# Fitting a nanobody to an archaeal mRNA interferase

The site on this archaeal mRNA interferase posed a problem of mixed chemistry. Aromatic and aliphatic side chains on its helices and loops lay among charged residues and exposed backbone groups. A binder had to cover the nonpolar surface while compensating the polar groups for the water it displaced.

Target sequence: MPTKYLKNIKPGEIWIVELSIKINNTVGHETKKTRPCLVIANSPVAKMITEIPLQSNLDTSNLPYTHLIKKSQKNKLKHDSIAVIFQMRSLDRKRFRNFLGVINDKDLIKIKTLLKDFLNL

Starting nanobody (VHH) sequence: QGQLVESGGGLVQPGGSLRLSCADAGSTISNKNMAWYRQAPGKERELVARIDAADDTGYADFVKGRFTISRDNAKSTLYLQMNSLKPEDTAMYYCARIRFISRSFYFYWGQGTRVTVSA

Predicted complex (target, then binder):
């Protein structure tokens, strides 16, 4: 049982996450899509992670509830990316493939402010 | 539940300035996703300027430095400062609150204020 080797996934971390798998038992096709995602909350008892996906298509910044994160040495993003707050989801932690980096405090504060409005808090 | 009310529109000559205001009588607009849209006769409503809950702003390409969106948290009032006005800016201007509910964007509109730019 390798539980003592599990990485503790923390809020503020950016992970490469498997967002979709289409499993079709009759066809044998699997469609895998991975994307950098910002971790917002970890529910370890439920083994669920709440995340906001990041995408590199900057035209998305025209939509409400989005925030531009510029790539940096700390966050290790390949491209400037858009946090798409309205696509926030809770996913099984096993979808979290590998750690990428950590968001800076300024971006995280702004994302949390937008999330508060999104959730009507 | 409030109702958005715009004011400050009017007749102005080209090159002139106007400041539009928007308030919600029943709630605060501080820390909310808000926007100004406009609609000229025979055209669809189009975005002019937006401000999000974190006070980040964005503008339509045609604005290019002439208009400034801002918010006064103490007065719970949204503004659009319009400078260097042109005849093509003639339109009904609407304040909007934008929400994302049940996977859809919802726009809550005010009644609008008219801006006319003519010599």
């Amino acid at each position: 049982m390798p539980t003592k080797y599990l990485k503790n996934i923390k809020p503020g971390e950016i992970w490469i996450v498997e967002l979709s798998i289409k499993i079709n038992n009759t066809v044998g096709h699997e469609t895998k899509k991975t994307r950098p995602c910002l971790v917002i909350a970890n529910s370890p008892v439920a083994k669920m992670i709440t995340e906001i996906p990041l995408q590199s298509n900057l035209d998305t910044s025209n939509l409400p509830y989005t925030h531009l994160i510029k790539k940096s040495q700390k966050n290790k993003l390949k491209h400037d990316s858009i946090a798409v707050i309205f696509q926030m989801r809770s996913l099984d932690r096993k979808r979290f493939r590998n750690f990428l980096g950590v968001i800076n405090d300024k971006d995280l504060i702004k994302i949390k402010t937008l999330l508060k409005d999104f959730l009507n808090l | 539940q409030g109702q958005l009310v715009e004011s400050g529109g009017g007749l102005v000559q080209p090159g002139g300035s106007l400041r539009l205001s928007c308030a919600d009588a029943g709630s605060t607009i501080s820390n909310k996703n808000m926007a100004w849209y406009r609609q000229a006769p025979g055209k669809e409503r189009e975005l002019v300027a937006r401000i999000d809950a974190a006070d980040d702003t964005g503008y339509a390409d045609f604005v290019k430095g002439r208009f400034t969106i801002s918010r006064d948290n103490a007065k719970s009032t949204l503004y659009l400062q319009m400078n260097s006005l042109k005849p093509e800016d003639t339109a009904m201007y609407y304040c909007a609150r934008i929400r994302f509910i049940s996977r859809s964007f919802y726009f809550y509109w005010g009644q609008g204020t008219r801006v006319t730019v003519s010599a």

All structures and outcomes described here were computed by a structure prediction model, and real binding may differ. Each step made one replacement in the template, meaning the best design up to that point. Residues are numbered sequentially along each chain, not by an antibody scheme.

## 1. N33S

Binder Asn33, in CDR1, made a backbone hydrogen bond to target Asp117 and was replaced by serine. Predicted binding was improved, and the variant became the template. Ser33 kept that bond and also settled against target Tyr65, suggesting that a smaller side chain let the aromatic ring approach more closely.

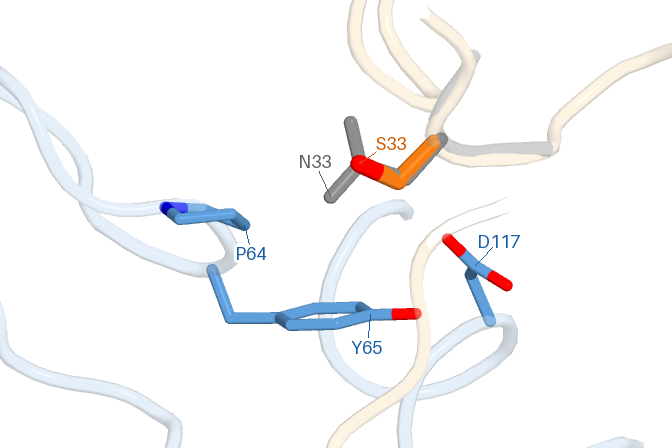
N33S with target Pro64, Tyr65 and Asp117, showing the old side chain in gray, the new one in orange and target residues in blue. In every panel, a dashed line is a polar contact in that particular model; the description keeps to bonds found in a majority of the models.

## 2. N31G

Glycine replaced binder Asn31, a CDR1 residue that only grazed target Asp117. Predicted binding was essentially unchanged, and the template was retained. Gly31 had the same marginal contact, so the asparagine side chain had probably contributed little.

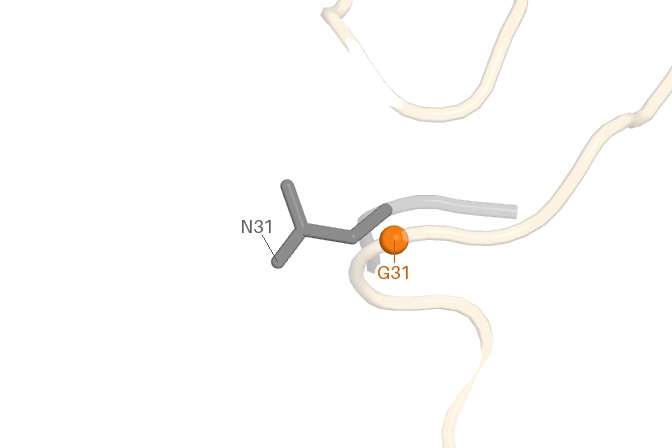
N31G, with no target residue near enough to be drawn.

## 3. D56S

In CDR2, binder Asp56 formed a salt bridge with target Lys110 and was changed to serine. The variant performed about as well as the template in silico and was not adopted. Ser56 scarcely reached the lysine. The ion pair apparently offered little net benefit, as is common when water competes for both charges.

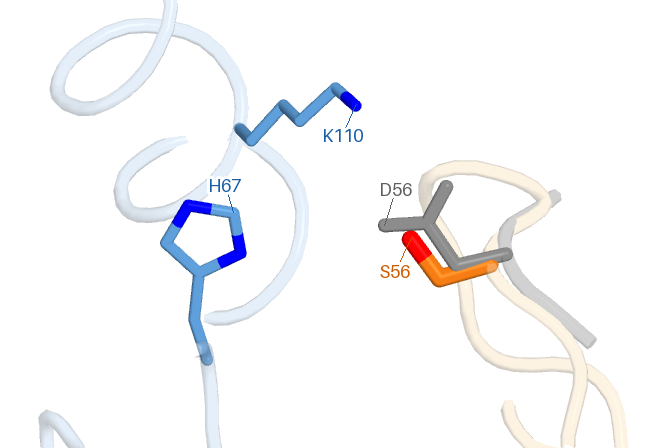
D56S beside target His67 and Lys110.

## 4. A53W

Binder Ala53 in CDR2, which rested on Thr113, Leu114 and Asp117 of a target helix, was replaced by tryptophan. Predicted binding was much weaker, and alanine stayed. The model could no longer place the nanobody reliably. A space that suited a methyl group probably could not accommodate an indole ring.

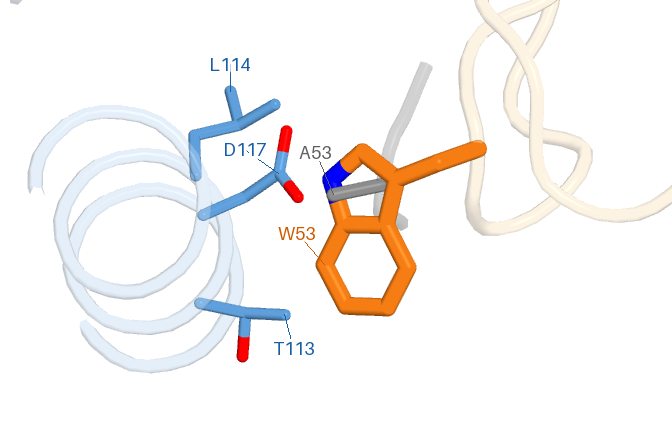
A53W with target Thr113, Leu114 and Asp117.

## 5. G58H

Histidine was introduced at binder Gly58, a CDR2 position without any consistent target contact. The variant outperformed the template in silico and succeeded it. His58 lay against target Asn62. Binder Arg50 also gained a hydrogen bond to the Asn62 backbone and contact with target Pro64, while binder Ala54 met target Lys110. The added side chain appeared to help seat CDR2 as a whole.

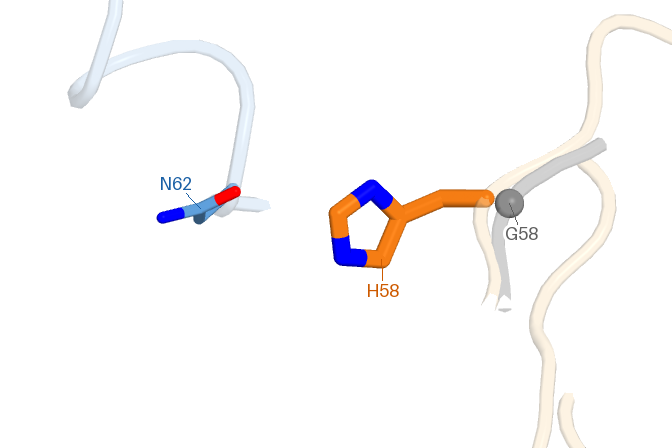
G58H next to target Asn62.

## 6. S104K

Binder Ser104 in CDR3 had no persistent partner on the target and was exchanged for lysine. Predicted binding stayed about level, so serine was kept. Lys104 found no partner either, consistent with a position where extra length and charge were left to the solvent.

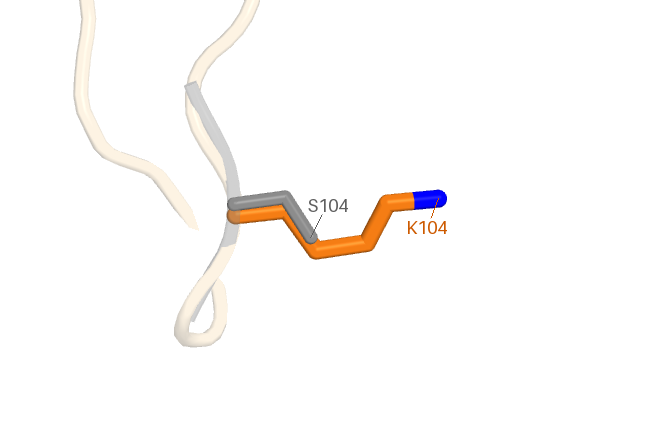
S104K, with no target residue within drawing distance.

## 7. R97G

In the template, binder Arg97 of CDR3 hydrogen-bonded to target Tyr65 and formed a salt bridge with target Asp117. Its replacement by glycine was predicted to weaken binding greatly and was discarded. Gly97 made no lasting contact, and binder Arg99 parted from target Asn120. New hydrogen bonds from binder Ser33 to Asp117 and binder His58 to target Asn62 did not compensate. Arg97 probably mattered because it tied a target loop and helix to the binder at once.

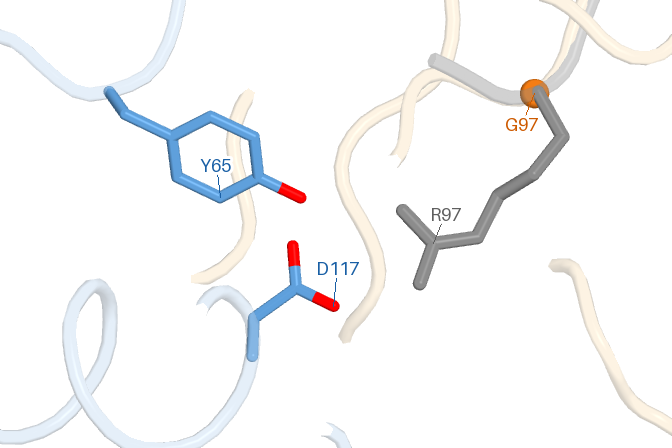
R97G with target Tyr65 and Asp117.

## 8. I98L

Leucine replaced binder Ile98, a CDR3 residue that leaned on target Pro64 and made a backbone hydrogen bond to target Tyr65. The variant underperformed by a wide margin in silico and was dropped. Leu98 preserved these interactions, but binder Ser33 lost its packing on Tyr65 while gaining a hydrogen bond to target Asp117. Moving the side-chain branch may have disturbed the local fit, although the contacts did not explain so large an effect.

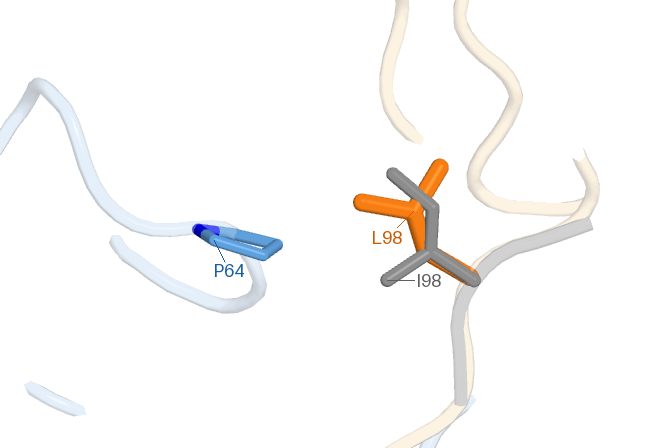
I98L beside target Pro64.

## 9. R50I

Binder Arg50 in CDR2 donated hydrogen bonds to the backbone of target Ser61, Asn62 and Leu63, and rested against Pro64. With isoleucine in its place, predicted binding was sharply reduced, and the template stood. No dependable arrangement of the complex emerged. A short hydrocarbon side chain cannot satisfy backbone carbonyls as a guanidinium group does, which likely accounted for the loss.

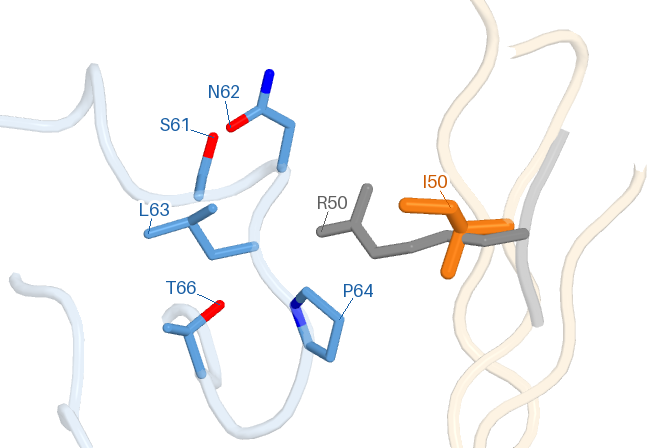
R50I with target Ser61, Asn62, Leu63, Pro64 and Thr66.

## 10. F100L

Binder Phe100 in CDR3, nestled among target Tyr65, Phe86 and Phe118, was changed to leucine. Predicted binding was far weaker, so phenylalanine remained. Leu100 touched the same aromatic residues, but binder Ser33 lost contact with Tyr65, as did binder Phe105 with Phe86. The broad, flat ring probably filled this cluster in a way that also supported neighbouring contacts.

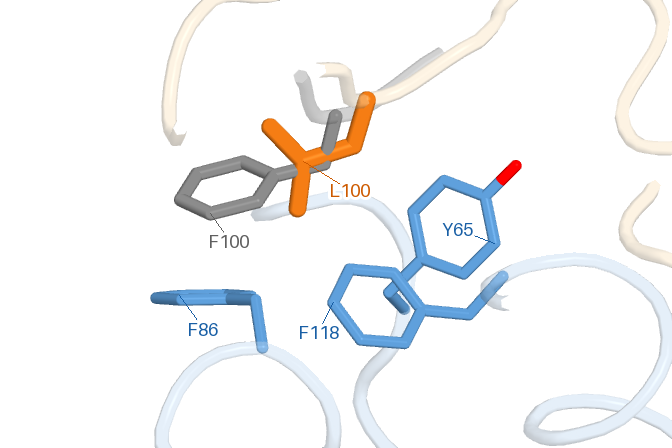
F100L among target Tyr65, Phe86 and Phe118.

## 11. H58K

Lysine replaced binder His58, which lay against target Asn62. Predicted binding was effectively unchanged, and histidine stayed in the template. Lys58 instead contacted and hydrogen-bonded to target Ser61. Either polar side chain seemed able to engage this short helical stretch.

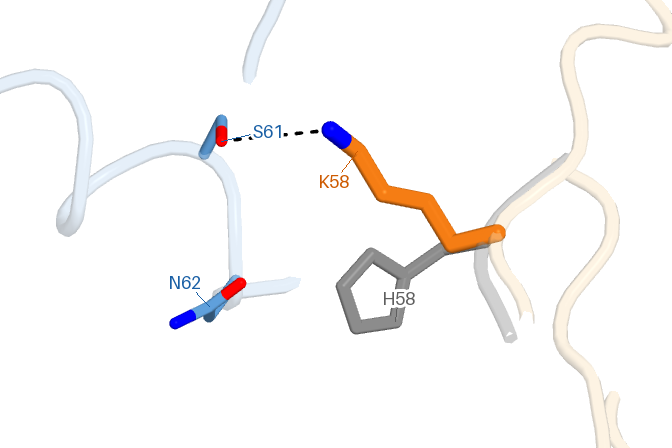
H58K with target Ser61 and Asn62.

## 12. S33R

Binder Ser33, touching target Tyr65 and joined by a backbone hydrogen bond to target Asp117, was replaced by arginine. The variant underperformed severely in silico and was rejected. Its position on the target became uncertain. Although a positive charge might have complemented Asp117, the order of serine, then asparagine, then arginine suggested that space was the limiting factor.

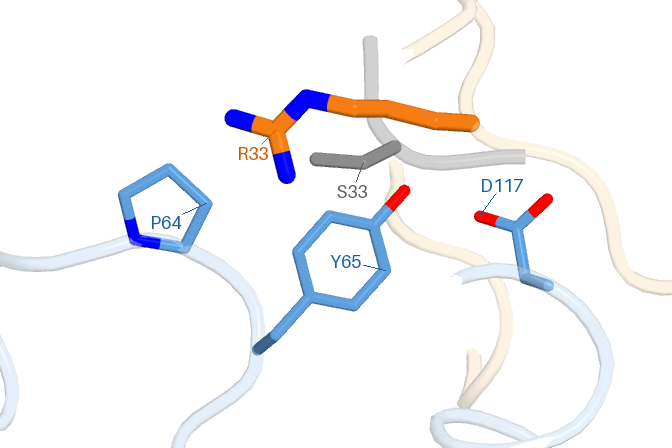
S33R near target Pro64, Tyr65 and Asp117.

## 13. I98M

Methionine was placed at binder Ile98, which contacted target Pro64 and made a backbone hydrogen bond to target Tyr65. Predicted binding was greatly reduced, and isoleucine was retained. Met98 kept those contacts, yet binder Ser33 again traded Tyr65 packing for a hydrogen bond to target Asp117, and binder Arg50 slipped off Pro64. Together with leucine, this suggested a need for isoleucine's β-branched shape, perhaps to restrain the backbone.

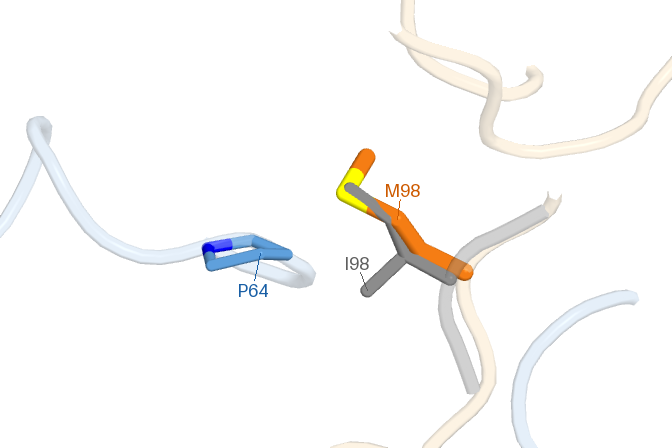
I98M beside target Pro64.

## 14. D52I

Binder Asp52 in CDR2 sat against target Leu114 and was exchanged for isoleucine. The replacement was predicted to weaken binding drastically and was not kept. The model gave no trustworthy complex, despite the apparent match between isoleucine and leucine. The original contact did not explain this result; aspartate may have supported the CDR2 turn, or the branched replacement may have crowded the interface.

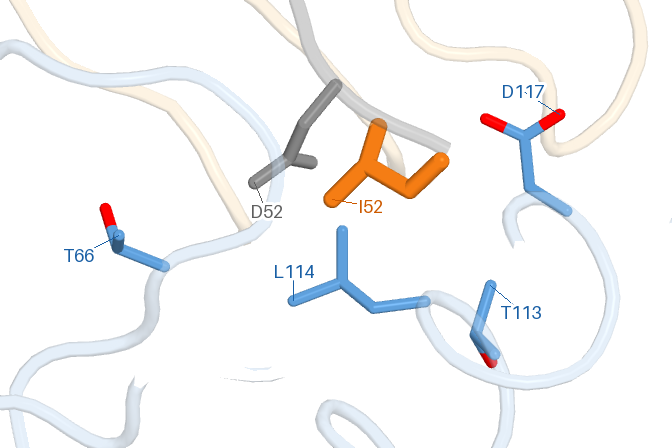
D52I with target Thr66, Thr113, Leu114 and Asp117.

## 15. D56Y

Tyrosine replaced binder Asp56, the salt-bridge partner of target Lys110. Predicted binding was much weaker, leaving the template as it was. Tyr56 made no stable contact, although binder Phe105 gained one with target Leu63. Because serine had given up the salt bridge without penalty, the bulk of the ring was a likelier cause than the missing charge.

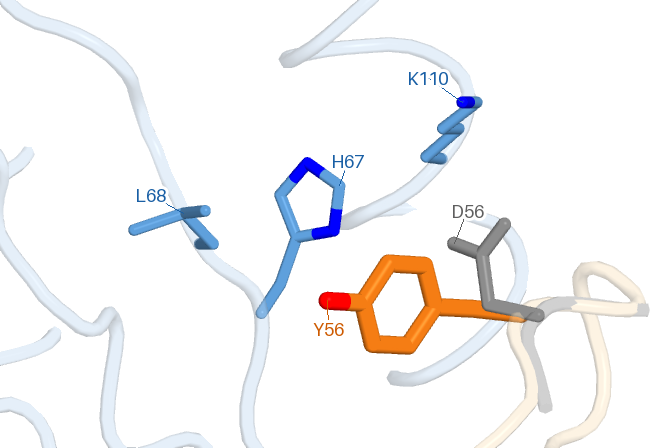
D56Y near target His67, Leu68 and Lys110.

## 16. F100E

Binder Phe100, in contact with target Tyr65, Phe86 and Phe118, was changed to glutamate. This variant underperformed heavily in silico and was set aside. It could not be positioned on the target with confidence. Besides removing the ring, the replacement would have required a carboxylate to shed water in a largely nonpolar cluster, probably at considerable cost.

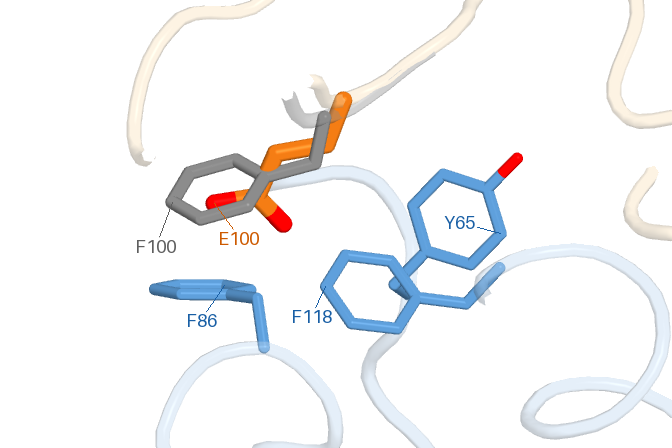
F100E with target Tyr65, Phe86 and Phe118.

## 17. Y106V

Binder Tyr106 in CDR3 had no sustained contact with the target and was replaced by valine. Predicted binding was stronger, and the variant became the template. Val106 also stayed clear of the target, but its neighbour Phe105 now reached target Leu63. The benefit was presumably indirect, perhaps through the shape of CDR3, since the same new contact had not rescued D56Y.

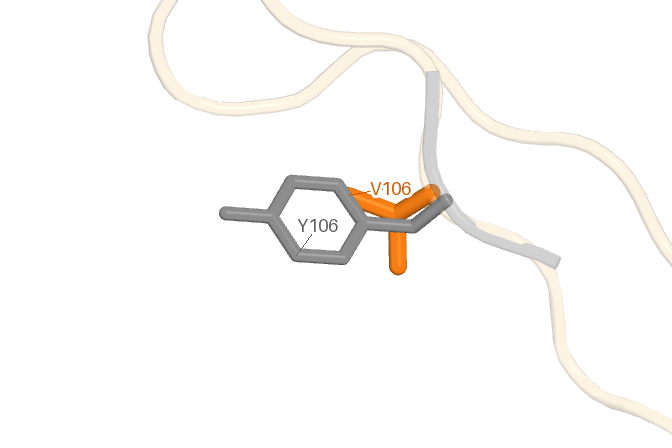
Y106V, with no target residue close enough to appear.

## 18. H58G

Binder His58, which in this template both touched and hydrogen-bonded to target Asn62, was returned to glycine. Predicted binding was reduced, so histidine was kept. Gly58 no longer engaged the target, and binder Arg50 lost its bond to the Asn62 backbone and its contact with target Pro64. This mirrored step 5 and supported the inference that His58 helped to position Arg50.

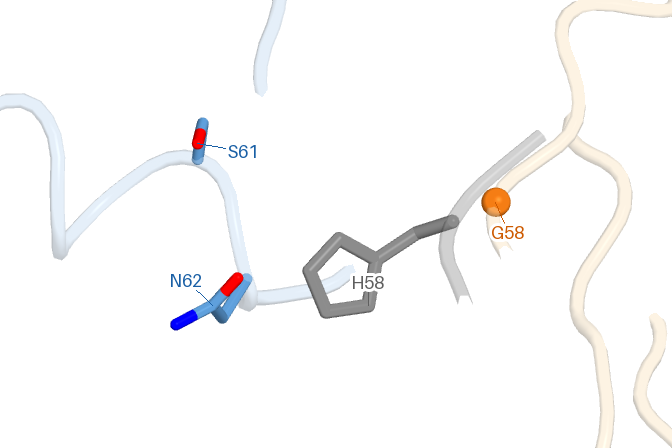
H58G beside target Ser61 and Asn62.

## The resulting design and the demands of the site

The best design carried N33S, G58H and Y106V. It far outperformed the starting nanobody in silico, and its interface was predicted with confidence.

Final sequence: QGQLVESGGGLVQPGGSLRLSCADAGSTISNKSMAWYRQAPGKERELVARIDAADDTHYADFVKGRFTISRDNAKSTLYLQMNSLKPEDTAMYYCARIRFISRSFVFYWGQGTRVTVSA

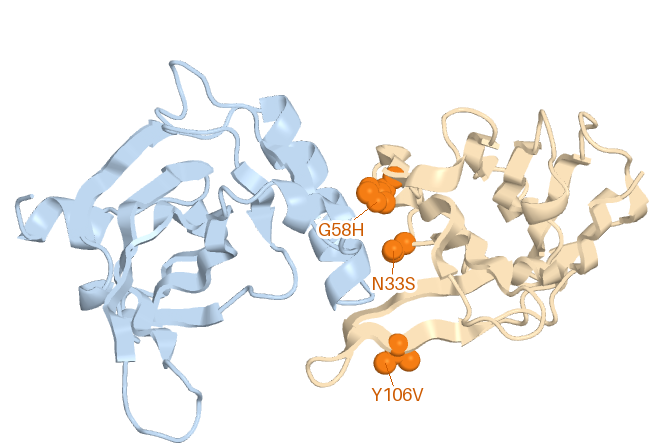
The whole final complex, with the target in pale blue, the binder in pale orange and the side chains introduced by N33S, G58H and Y106V as orange spheres.

The predictions favored a closely fitted nonpolar core supported by arginines. In the core, binder position 100 did best with an aromatic ring against target Tyr65, Phe86 and Phe118, and position 98 with isoleucine against target Pro64. Binder Phe105 extended this patch but was never varied. Binder Arg50 engaged the target backbone from Ser61 to Leu63, while binder Arg97 linked target Tyr65 and Asp117.

Around these residues, the model preferred small side chains at binder positions 33 and 53, aspartate over isoleucine at 52, and a polar side chain with some reach, histidine or lysine, at 58. Valine was favored over tyrosine at 106 despite making no direct contact. Positions 31 and 104 tolerated the replacements tried, and the salt bridge at 56 appeared dispensable.

The predictions argued against bulk at binder positions 33, 53 and 56, a negative charge in the aromatic cluster, and the removal of Arg50 or Arg97. They also disfavored seemingly conservative hydrophobic replacements at 98 and 100, where side-chain shape appeared to matter as well as nonpolar character.